# Designing a minibinder against an archaeal rubredoxin-like protein

Our target is a rubredoxin-like domain-containing protein from Archaea.

Target sequence: MPLKIPESMDTCLYFTNRSVGEGQVMAWVYRKPCPQCKKATMGKPVVKGKVKSRATEYVCPVCGYTEQKTEHEESLNLEAQYTCPECGKQGESSAPYKRKKYKGVLSFVVECVHCQALIPVTKKLKKIKYTKKN

Starting binder: GEYERHMRRLLEEFRRDAEEVGRELGLERAAELAAEIMEEEMRMAEMGEVVEDEPDEMLDRVLEKVGAEGPEAEEFKRRVKNVMFKMHMKMQ

In silico complex, binder last:
């Protein structure tokens, strides 16, 4: 099943499209429907028209259902469409929406379905140098 | 080369679209600043330095610098994030 590429940021908690070595990765995380009412997606609280982006919780804007930030985010998947920096083939994959250290840098890590190379989506956009066996 | 011309074209489109959002919301200075920051970030990335800020944090700083708050400021953020999204979709 091909992944559905997002149409706007309104439906996403996260989106990036960047080069990784000789390859490229487009990755996103969709907002999740409220598990209680299903009438809206979960998002950060809004107070007097201001989104509280640093809040420690996600809330349903319709019914008020609330989840802690970490619990909500770790229930999500990052979806990715990529050109693998190691083998050059295109693919689609997913990973948990949870950063971990990869070569010393906090990253989402997606695995190439063709060659199993790990494709990091770093918290900061930077070129990642690969150490190749000679 | 072609890549550099493509990126310049994308940045020009971003500025135009962000400035339109600014005009419609009365936040023209914020739109100017957002475009300047985006241009600088792209220049840094081309030099091998990458500073990724979350779009919300970058736009919050822009709005703070111009003293904007409230619903118009939040709508500015939402619309400019979508302008950024369109630009990123065209980067290949």
């Amino acid at each position: 099943m091909p992944l559905k590429i997002p149409e706007s940021m309104d439906t996403c908690l996260y989106f990036t499209n960047r080069s990784v070595g000789e390859g490229q990765v487009m990755a996103w995380v969709y907002r999740k429907p409220c598990p209680q009412c299903k009438k809206a997606t979960m998002g950060k609280p809004v107070v007097k028209g201001k989104v509280k982006s640093r809040a420690t919780e996600y809330v349903c804007p319709v019914c008020g259902y609330t989840e802690q930030k970490t619990e909500h985010e770790e229930s999500l998947n990052l979806e990715a469409q990529y050109t693998c920096p190691e083998c050059g083939k295109q693919g689609e994959s997913s990973a948990p929406y949870k950063r971990k250290k990869y070569k010393g840098v906090l990253s989402f890590v997606v695995e190439c379905v063709h060659c199993q190379a790990l494709i990091p989506v770093t918290k900061k956009l930077k070129k990642i140098k690969y150490t190749k066996k000679n | 080369g072609e890549y550099e011309r493509h990126m310049r074209r994308l940045l020009e489109e971003f500025r135009r679209d962000a400035e339109e959002v600014g005009r419609e919301l009365g936040l023209e200075r914020a739109a100017e600043l957002a475009a300047e920051i985006m241009e600088e970030e792209m220049r840094m990335a081309e030099m091998g330095e990458v500073v990724e800020d979350e779009p919300d944090e970058m736009l919050d700083r822009v709005l703070e610098k111009v003293g904007a708050e409230g619903p118009e400021a939040e709508e500015f953020k939402r619309r400019v994030k979508n302008v950024m999204f369109k630009m990123h979709m065209k980067m290949q």

Every structure and outcome here is a computed prediction, and none has been tested by experiment.

## 1. E52I

E52I on the target: probably a wash for predicted binding. The binder's Glu52 sits in a loop and rests against the target's Lys124, which isoleucine only grazes. Elsewhere, binder Glu69 picks up a salt bridge to target Lys50, perhaps making up the difference. We stay with the starting design.

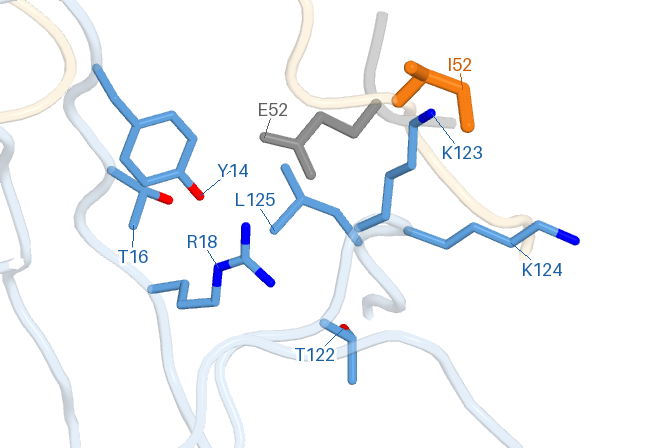
E52I near target Lys123, Lys124 and Leu125, with the old side chain in gray, the new one in orange and the target's residues in blue. In every panel, a dashed line is a polar contact in that particular model; some don't hold up in repeat predictions, and the text doesn't count them.

## 2. E74A

If we apply E74A to the binder, binding is predicted to go down. Glu74, on the binder's fourth helix, lies against the target's Lys50. Alanine just brushes target Gly49, and the binder shifts. A methyl group seems too short to hold this contact, so we keep the glutamate.

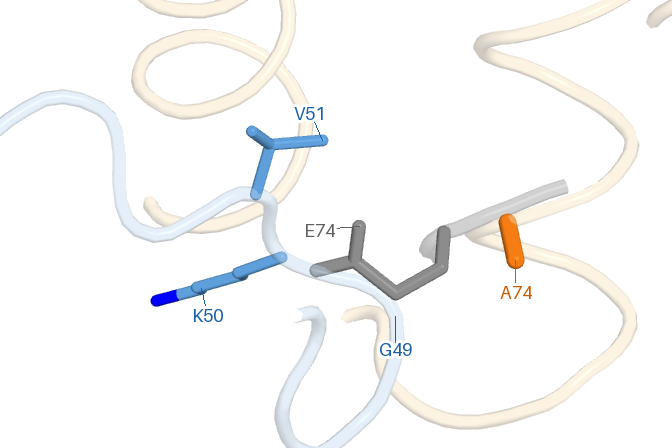
E74A beside target Gly49, Lys50 and Val51.

## 3. E74K

The E74K mutant is expected to bind far less avidly than the best design so far. Lysine has the length that alanine lacks, yet no reliable placement on the target emerges. The likely trouble is charge, since we have put a positive group where glutamate met the target's positive Lys50.

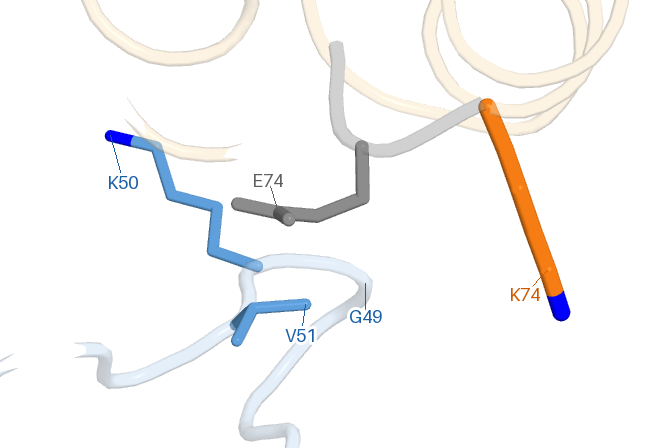
E74K with target Gly49, Lys50 and Val51.

## 4. P71K

The predicted effect of P71K is that binding gets neither stronger nor weaker. Pro71, also in the binder's fourth helix, hardly reaches target Gly49, and lysine finds no lasting partner. The binder moves, and its Arg78 comes to lean on target Asp10. There is apparently little at stake at position 71, and we leave it as proline.

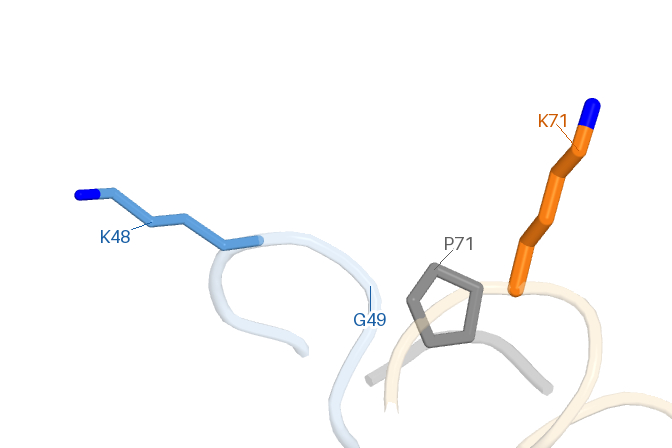
P71K near target Lys48 and Gly49.

## 5. N82H

We alter the binder by N82H, and its predicted grip is greatly loosened. From the fourth helix, Asn82 hydrogen-bonds to the target's Asp10 and to the backbone of its Met9. With histidine, the binder has no dependable docking arrangement. Histidine can form hydrogen bonds too, but its larger ring probably cannot match the geometry of the small amide.

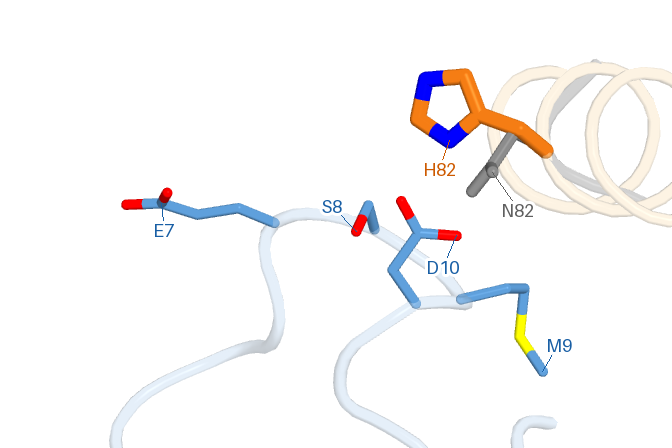
N82H, with the variant overlaid on the earlier complex, beside target Glu7, Ser8, Met9 and Asp10.

## 6. F85L

F85L on the target: a large predicted impairment. One helical turn along, the binder's Phe85 nestles against target Pro6, Glu7, Ser8, Met9 and Phe15. Leucine lets go of Pro6 and Met9, the binder shifts, and its Asn82 loses the hydrogen bond to target Asp10. Being hydrophobic does not appear to be enough here.

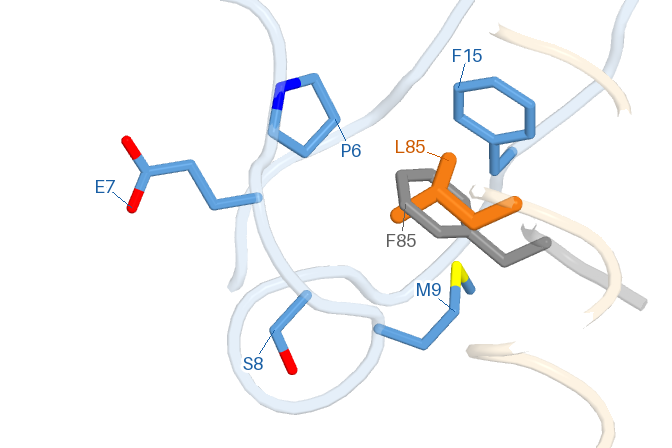
F85L against target Pro6, Glu7, Ser8, Met9 and Phe15.

## 7. M89T

If M89T is applied, computed binding goes down. Another turn along the helix, the binder's Met89 reaches a hydrophobic patch formed by target Ile5, Phe15 and Met26. Threonine touches only Phe15. The binder shifts and its Arg78 settles against target Asp10, but that does not seem to repay the loss of a long, nonpolar side chain.

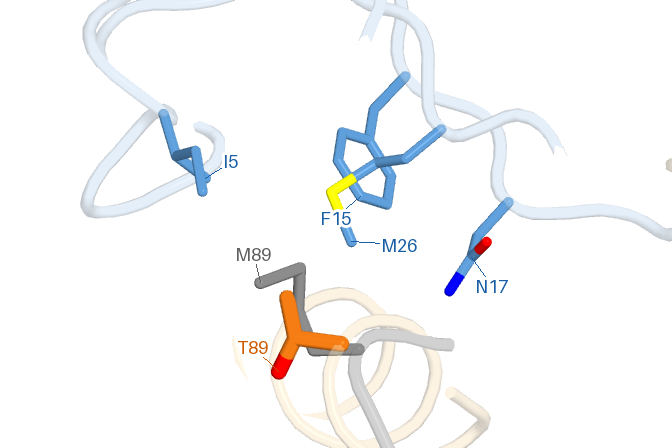
M89T among target Ile5, Phe15, Asn17 and Met26.

## 8. E74Y

The E74Y mutant is predicted to bind about as well as the best design so far, which remains our starting sequence. Tyrosine trades glutamate's contact with target Lys50 for one with target Val51. Recall the alanine and the lysine: together, these variants suggest that position 74 needs enough bulk to reach the target and no positive charge, while a negative charge is optional.

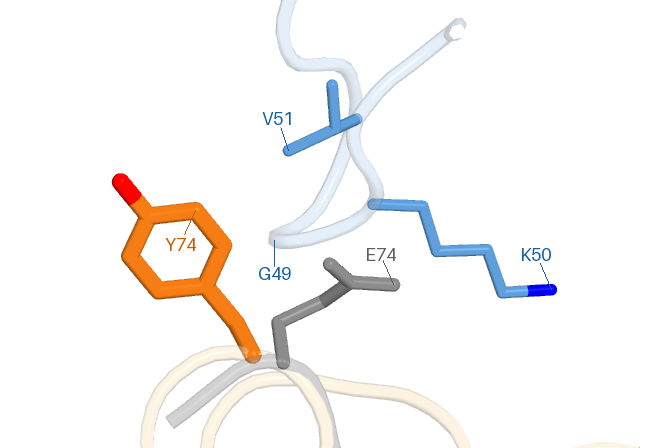
E74Y alongside target Gly49, Lys50 and Val51.

## 9. F85S

The expected effect of F85S is that binding gets much weaker. We replace the binder's aromatic ring with a small polar group, and the complex can no longer be modelled with confidence. Presumably serine leaves bare the target surface from Pro6 to Met9, along with Phe15.

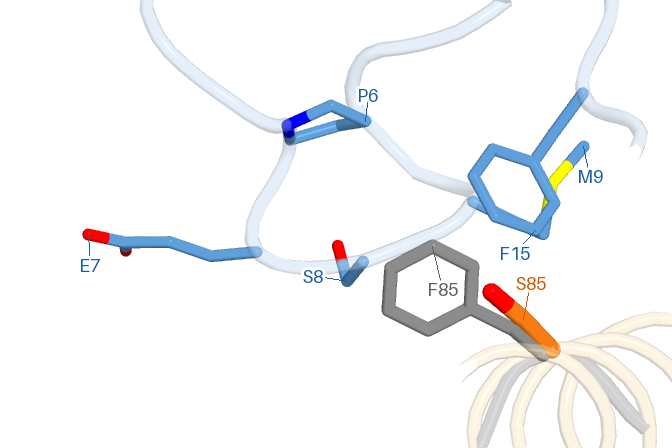
F85S, with the variant overlaid on the earlier complex, facing target Pro6, Glu7, Ser8, Met9 and Phe15.

## 10. F85M

We alter the binder by F85M, and its modelled grip is loosened. Methionine retains target Glu7, Ser8, Met9 and Phe15 but misses Pro6, while binder Asn82 swaps its hydrogen bond to target Asp10 for one to Ser8. The penalty is milder than with leucine or serine, possibly because a flexible chain covers more of the ring's footprint. Phenylalanine stays.

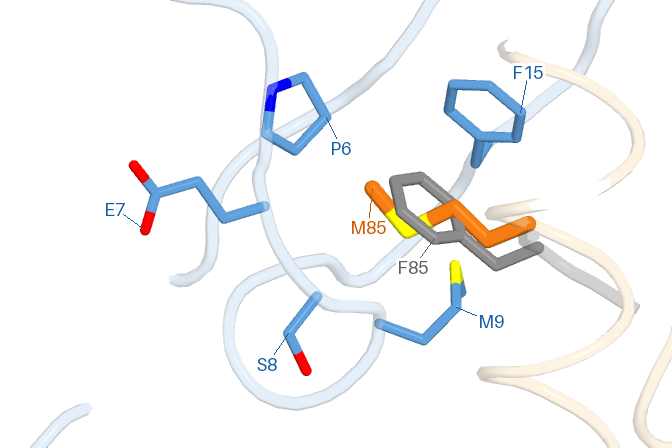
F85M against target Pro6, Glu7, Ser8, Met9 and Phe15.

## 11. A45G

A45G on the target: a predicted improvement. Position 45 lies in a binder loop, and neither alanine nor glycine keeps steady contact with the target, so direct contacts do not explain the gain. The binder does dock differently, though. Glycine permits backbone angles that alanine disfavors, which may let the loop find a better fit. We carry A45G forward in the best design so far.

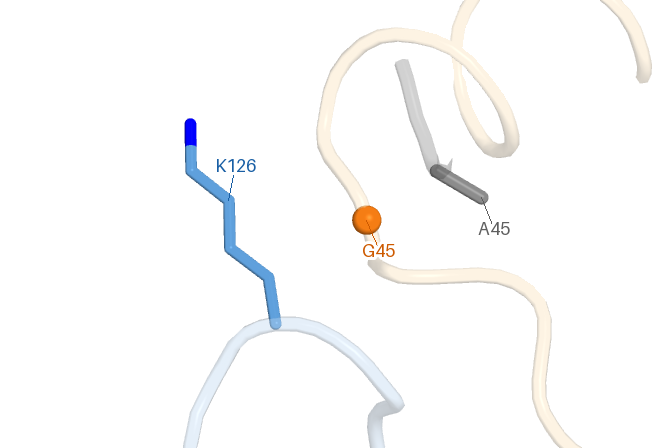
A45G near target Lys126.

## 12. D60E

If we now apply D60E, binding is expected to go up. Asp60, on the binder's third helix, hydrogen-bonds to target Ser53. The longer glutamate gives up that bond and has no steady partner, while binder Pro55 moves against Ser53. That new packing may help, although the contacts offer no clear reason for the gain. D60E joins A45G in the best design so far.

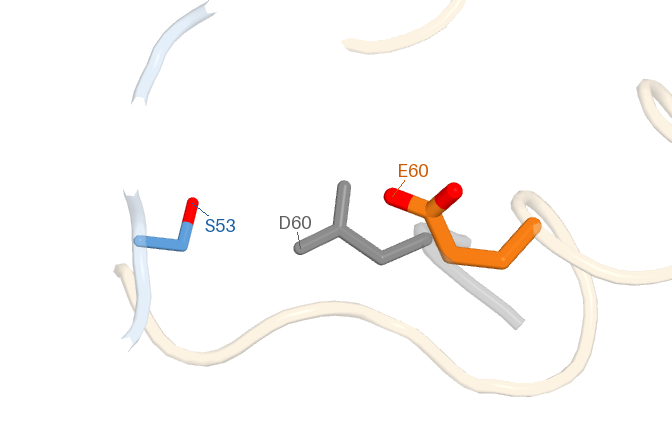
D60E near target Ser53.

## 13. K81E

The K81E mutant is predicted to bind far less avidly than the best design so far. Lys81, on the binder's fourth helix, lies along target Met9, which glutamate scarcely reaches. The binder shifts, and its loop residues Glu49, Val50 and Val51 lose their respective holds on target Thr16, Tyr14 and Met9, despite new contacts elsewhere.

In the starting design, Lys81 sits near the target's positive Arg31, so reversing its charge might look attractive. But its long hydrocarbon stem may matter more, and target Asp10 could repel an acid.

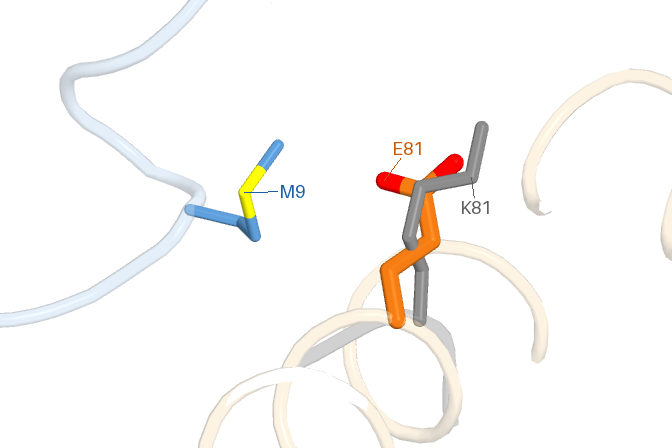
K81E beside target Met9.

## 14. E46D

The predicted effect of E46D is that binding gets weaker. In the binder's loop, Glu46 rests on target Ile128. Aspartate meets target Lys124 instead, and the binder shifts. Both side chains are negative, so the extra reach of glutamate is probably what counts.

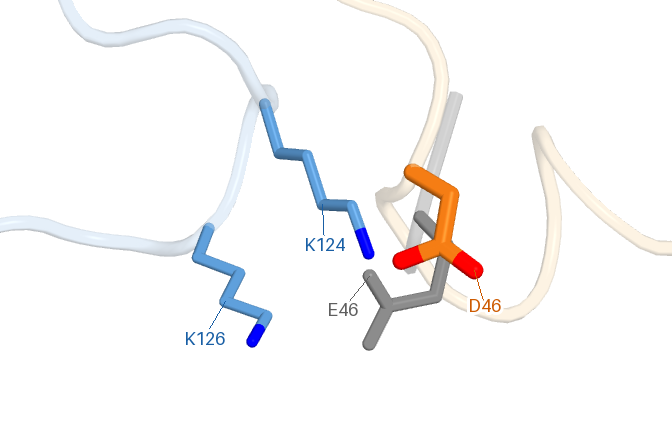
E46D, with the earlier binder overlaid on the new complex, near target Lys124 and Lys126.

## 15. M89R

We alter the binder by M89R, and its predicted grip is probably loosened, though this call is less certain. Arginine keeps the contact with target Phe15 and the backbone hydrogen bond to target Asn17, and binder Gln92 gains a contact with target Gln24. Like threonine, however, arginine loses target Ile5 and Met26. The patch seems to want nonpolar character as well as length, so methionine stays.

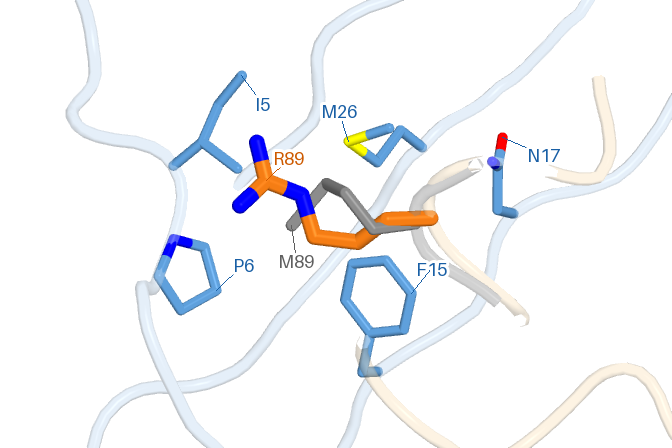
M89R among target Ile5, Pro6, Phe15, Asn17 and Met26.

## 16. E49R

E49R on the target: a severe impairment in predicted binding. The binder's loop residue Glu49 forms salt bridges with target Arg18 and Lys124, and its backbone hydrogen-bonds to target Thr16. Arginine only skims Thr16, Arg18 and Lys126, most likely repelled by this positive surface. As the binder shifts, the damage spreads: its Pro55 leaves target Arg54, and its Glu74 and Met89 lose hydrogen bonds to target Val51 and Asn17, respectively.

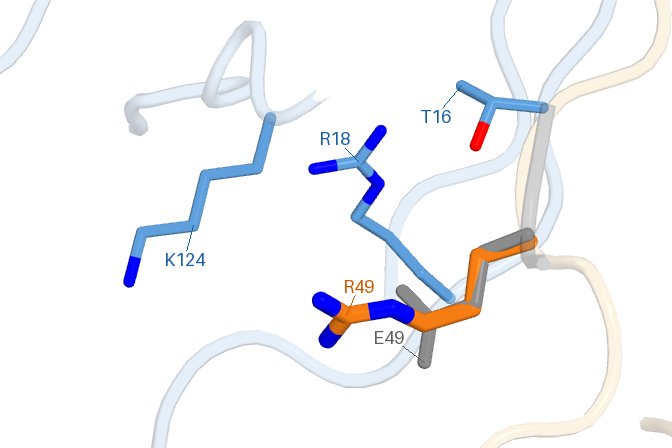
E49R facing target Thr16, Arg18 and Lys124.

## 17. Q92E

If Q92E is applied, computed binding goes down sharply. Gln92, at the binder's C-terminus, sits against target Asn17 and Arg18 and hydrogen-bonds to Ser19. Glutamate makes only glancing contacts there. The binder shifts, and although its Glu60 gains a hydrogen bond to target Ser53, its loop loses contacts with target Met9, Tyr14 and Thr16. The two side chains are nearly the same shape, so a neutral amide that can donate a hydrogen bond may be the key, even beside an arginine.

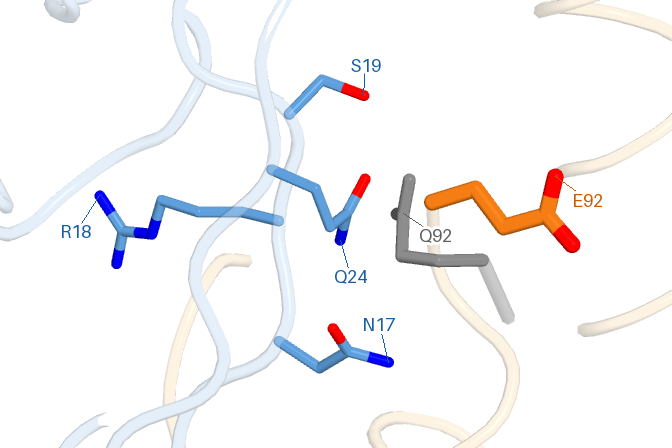
Q92E near target Asn17, Arg18, Ser19 and Gln24.

## 18. V51N

The V51N mutant is expected to bind more avidly than the best design so far. The binder's Val51, in the loop, touches target Met9 and pairs backbone to backbone with target Phe15. Asparagine only brushes target Leu13, Tyr14 and Lys123, so look at its neighbors.

As the binder shifts, its Val50 and Glu52 leave target Tyr14, and its Glu49 releases target Thr16. In exchange, the backbone of binder Gly48 hydrogen-bonds to target Thr16 and Arg18, and binder Gly45 pairs with the backbone of target Leu125. Binder Val50 takes over the old job of Val51. The loop appears to slide along by one residue, which plausibly accounts for the gain. We carry V51N forward.

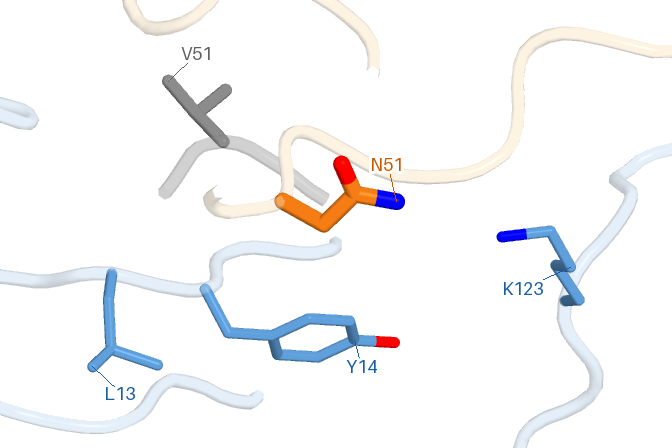
V51N, with the earlier binder overlaid on the new complex, near target Leu13, Tyr14 and Lys123.

## 19. A35V

The predicted effect of A35V is that binding gets neither stronger nor weaker. Position 35 is on the binder's second helix, where neither alanine nor valine has any lasting contact with the target. The extra bulk seems to be tolerated without helping, and we keep alanine.

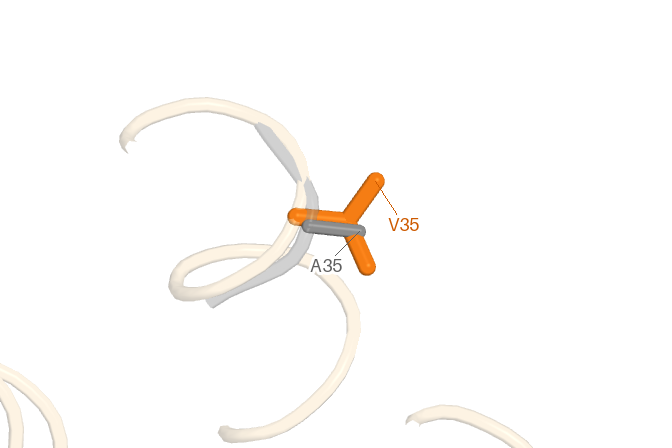
A35V, with no target residue close enough to be drawn.

## What this target wants from a binder

The best design overall carries A45G + D60E + V51N. It is predicted to bind far better than the starting design, with a confidently modelled interface.

Final binder: GEYERHMRRLLEEFRRDAEEVGRELGLERAAELAAEIMEEEMRMGEMGEVNEDEPDEMLERVLEKVGAEGPEAEEFKRRVKNVMFKMHMKMQ

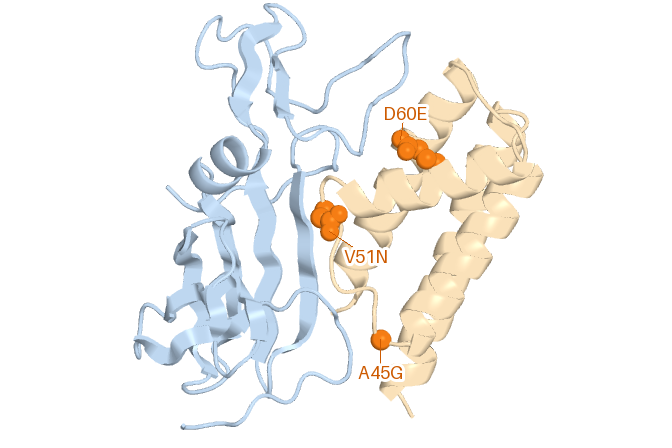
The whole final complex, with the target in pale blue, the binder in pale orange and the side chains that differ from the start as orange spheres.

First, the predictions favor preserving the face of the binder's fourth helix. They favor an aromatic ring at 85 against target Pro6 to Met9 and Phe15, and a long nonpolar side chain at 89 for target Ile5, Phe15 and Met26. Position 82 does best with a small amide for target Asp10 and the Met9 backbone, and 81 with lysine along target Met9. Position 74 accepts glutamate or tyrosine. Just beyond the helix, glutamine at 92 suits target Ser19.

Second, they favor a loop that lays its backbone along the target, with glycine at 45 and asparagine at 51. In the final model, binder Gly45 pairs with target Leu125 and Lys126, Val50 with target Phe15, and Glu52 with target Leu13. Acidic side chains complement the positive surroundings: binder Glu49 bridges to target Arg99 and Lys123, Glu52 to Arg31, Asp53 to Lys44 and Lys69, and Glu54 to Lys123. Glutamate is also preferred over aspartate at 46 and at 60, where it ends up hydrogen-bonded to target Ser53.

Finally, the predictions argue against positive charge at binder positions 49 and 74, and probably 89, and against acids at 81 and 92. They also disfavor histidine at 82 and smaller side chains at 46, 74, 85 and 89. Notice that every gain comes from a residue with little or no direct contact when it is introduced. The predictions thus favor keeping the anchors intact and adjusting the residues that seem to govern how the loop and third helix settle onto the target.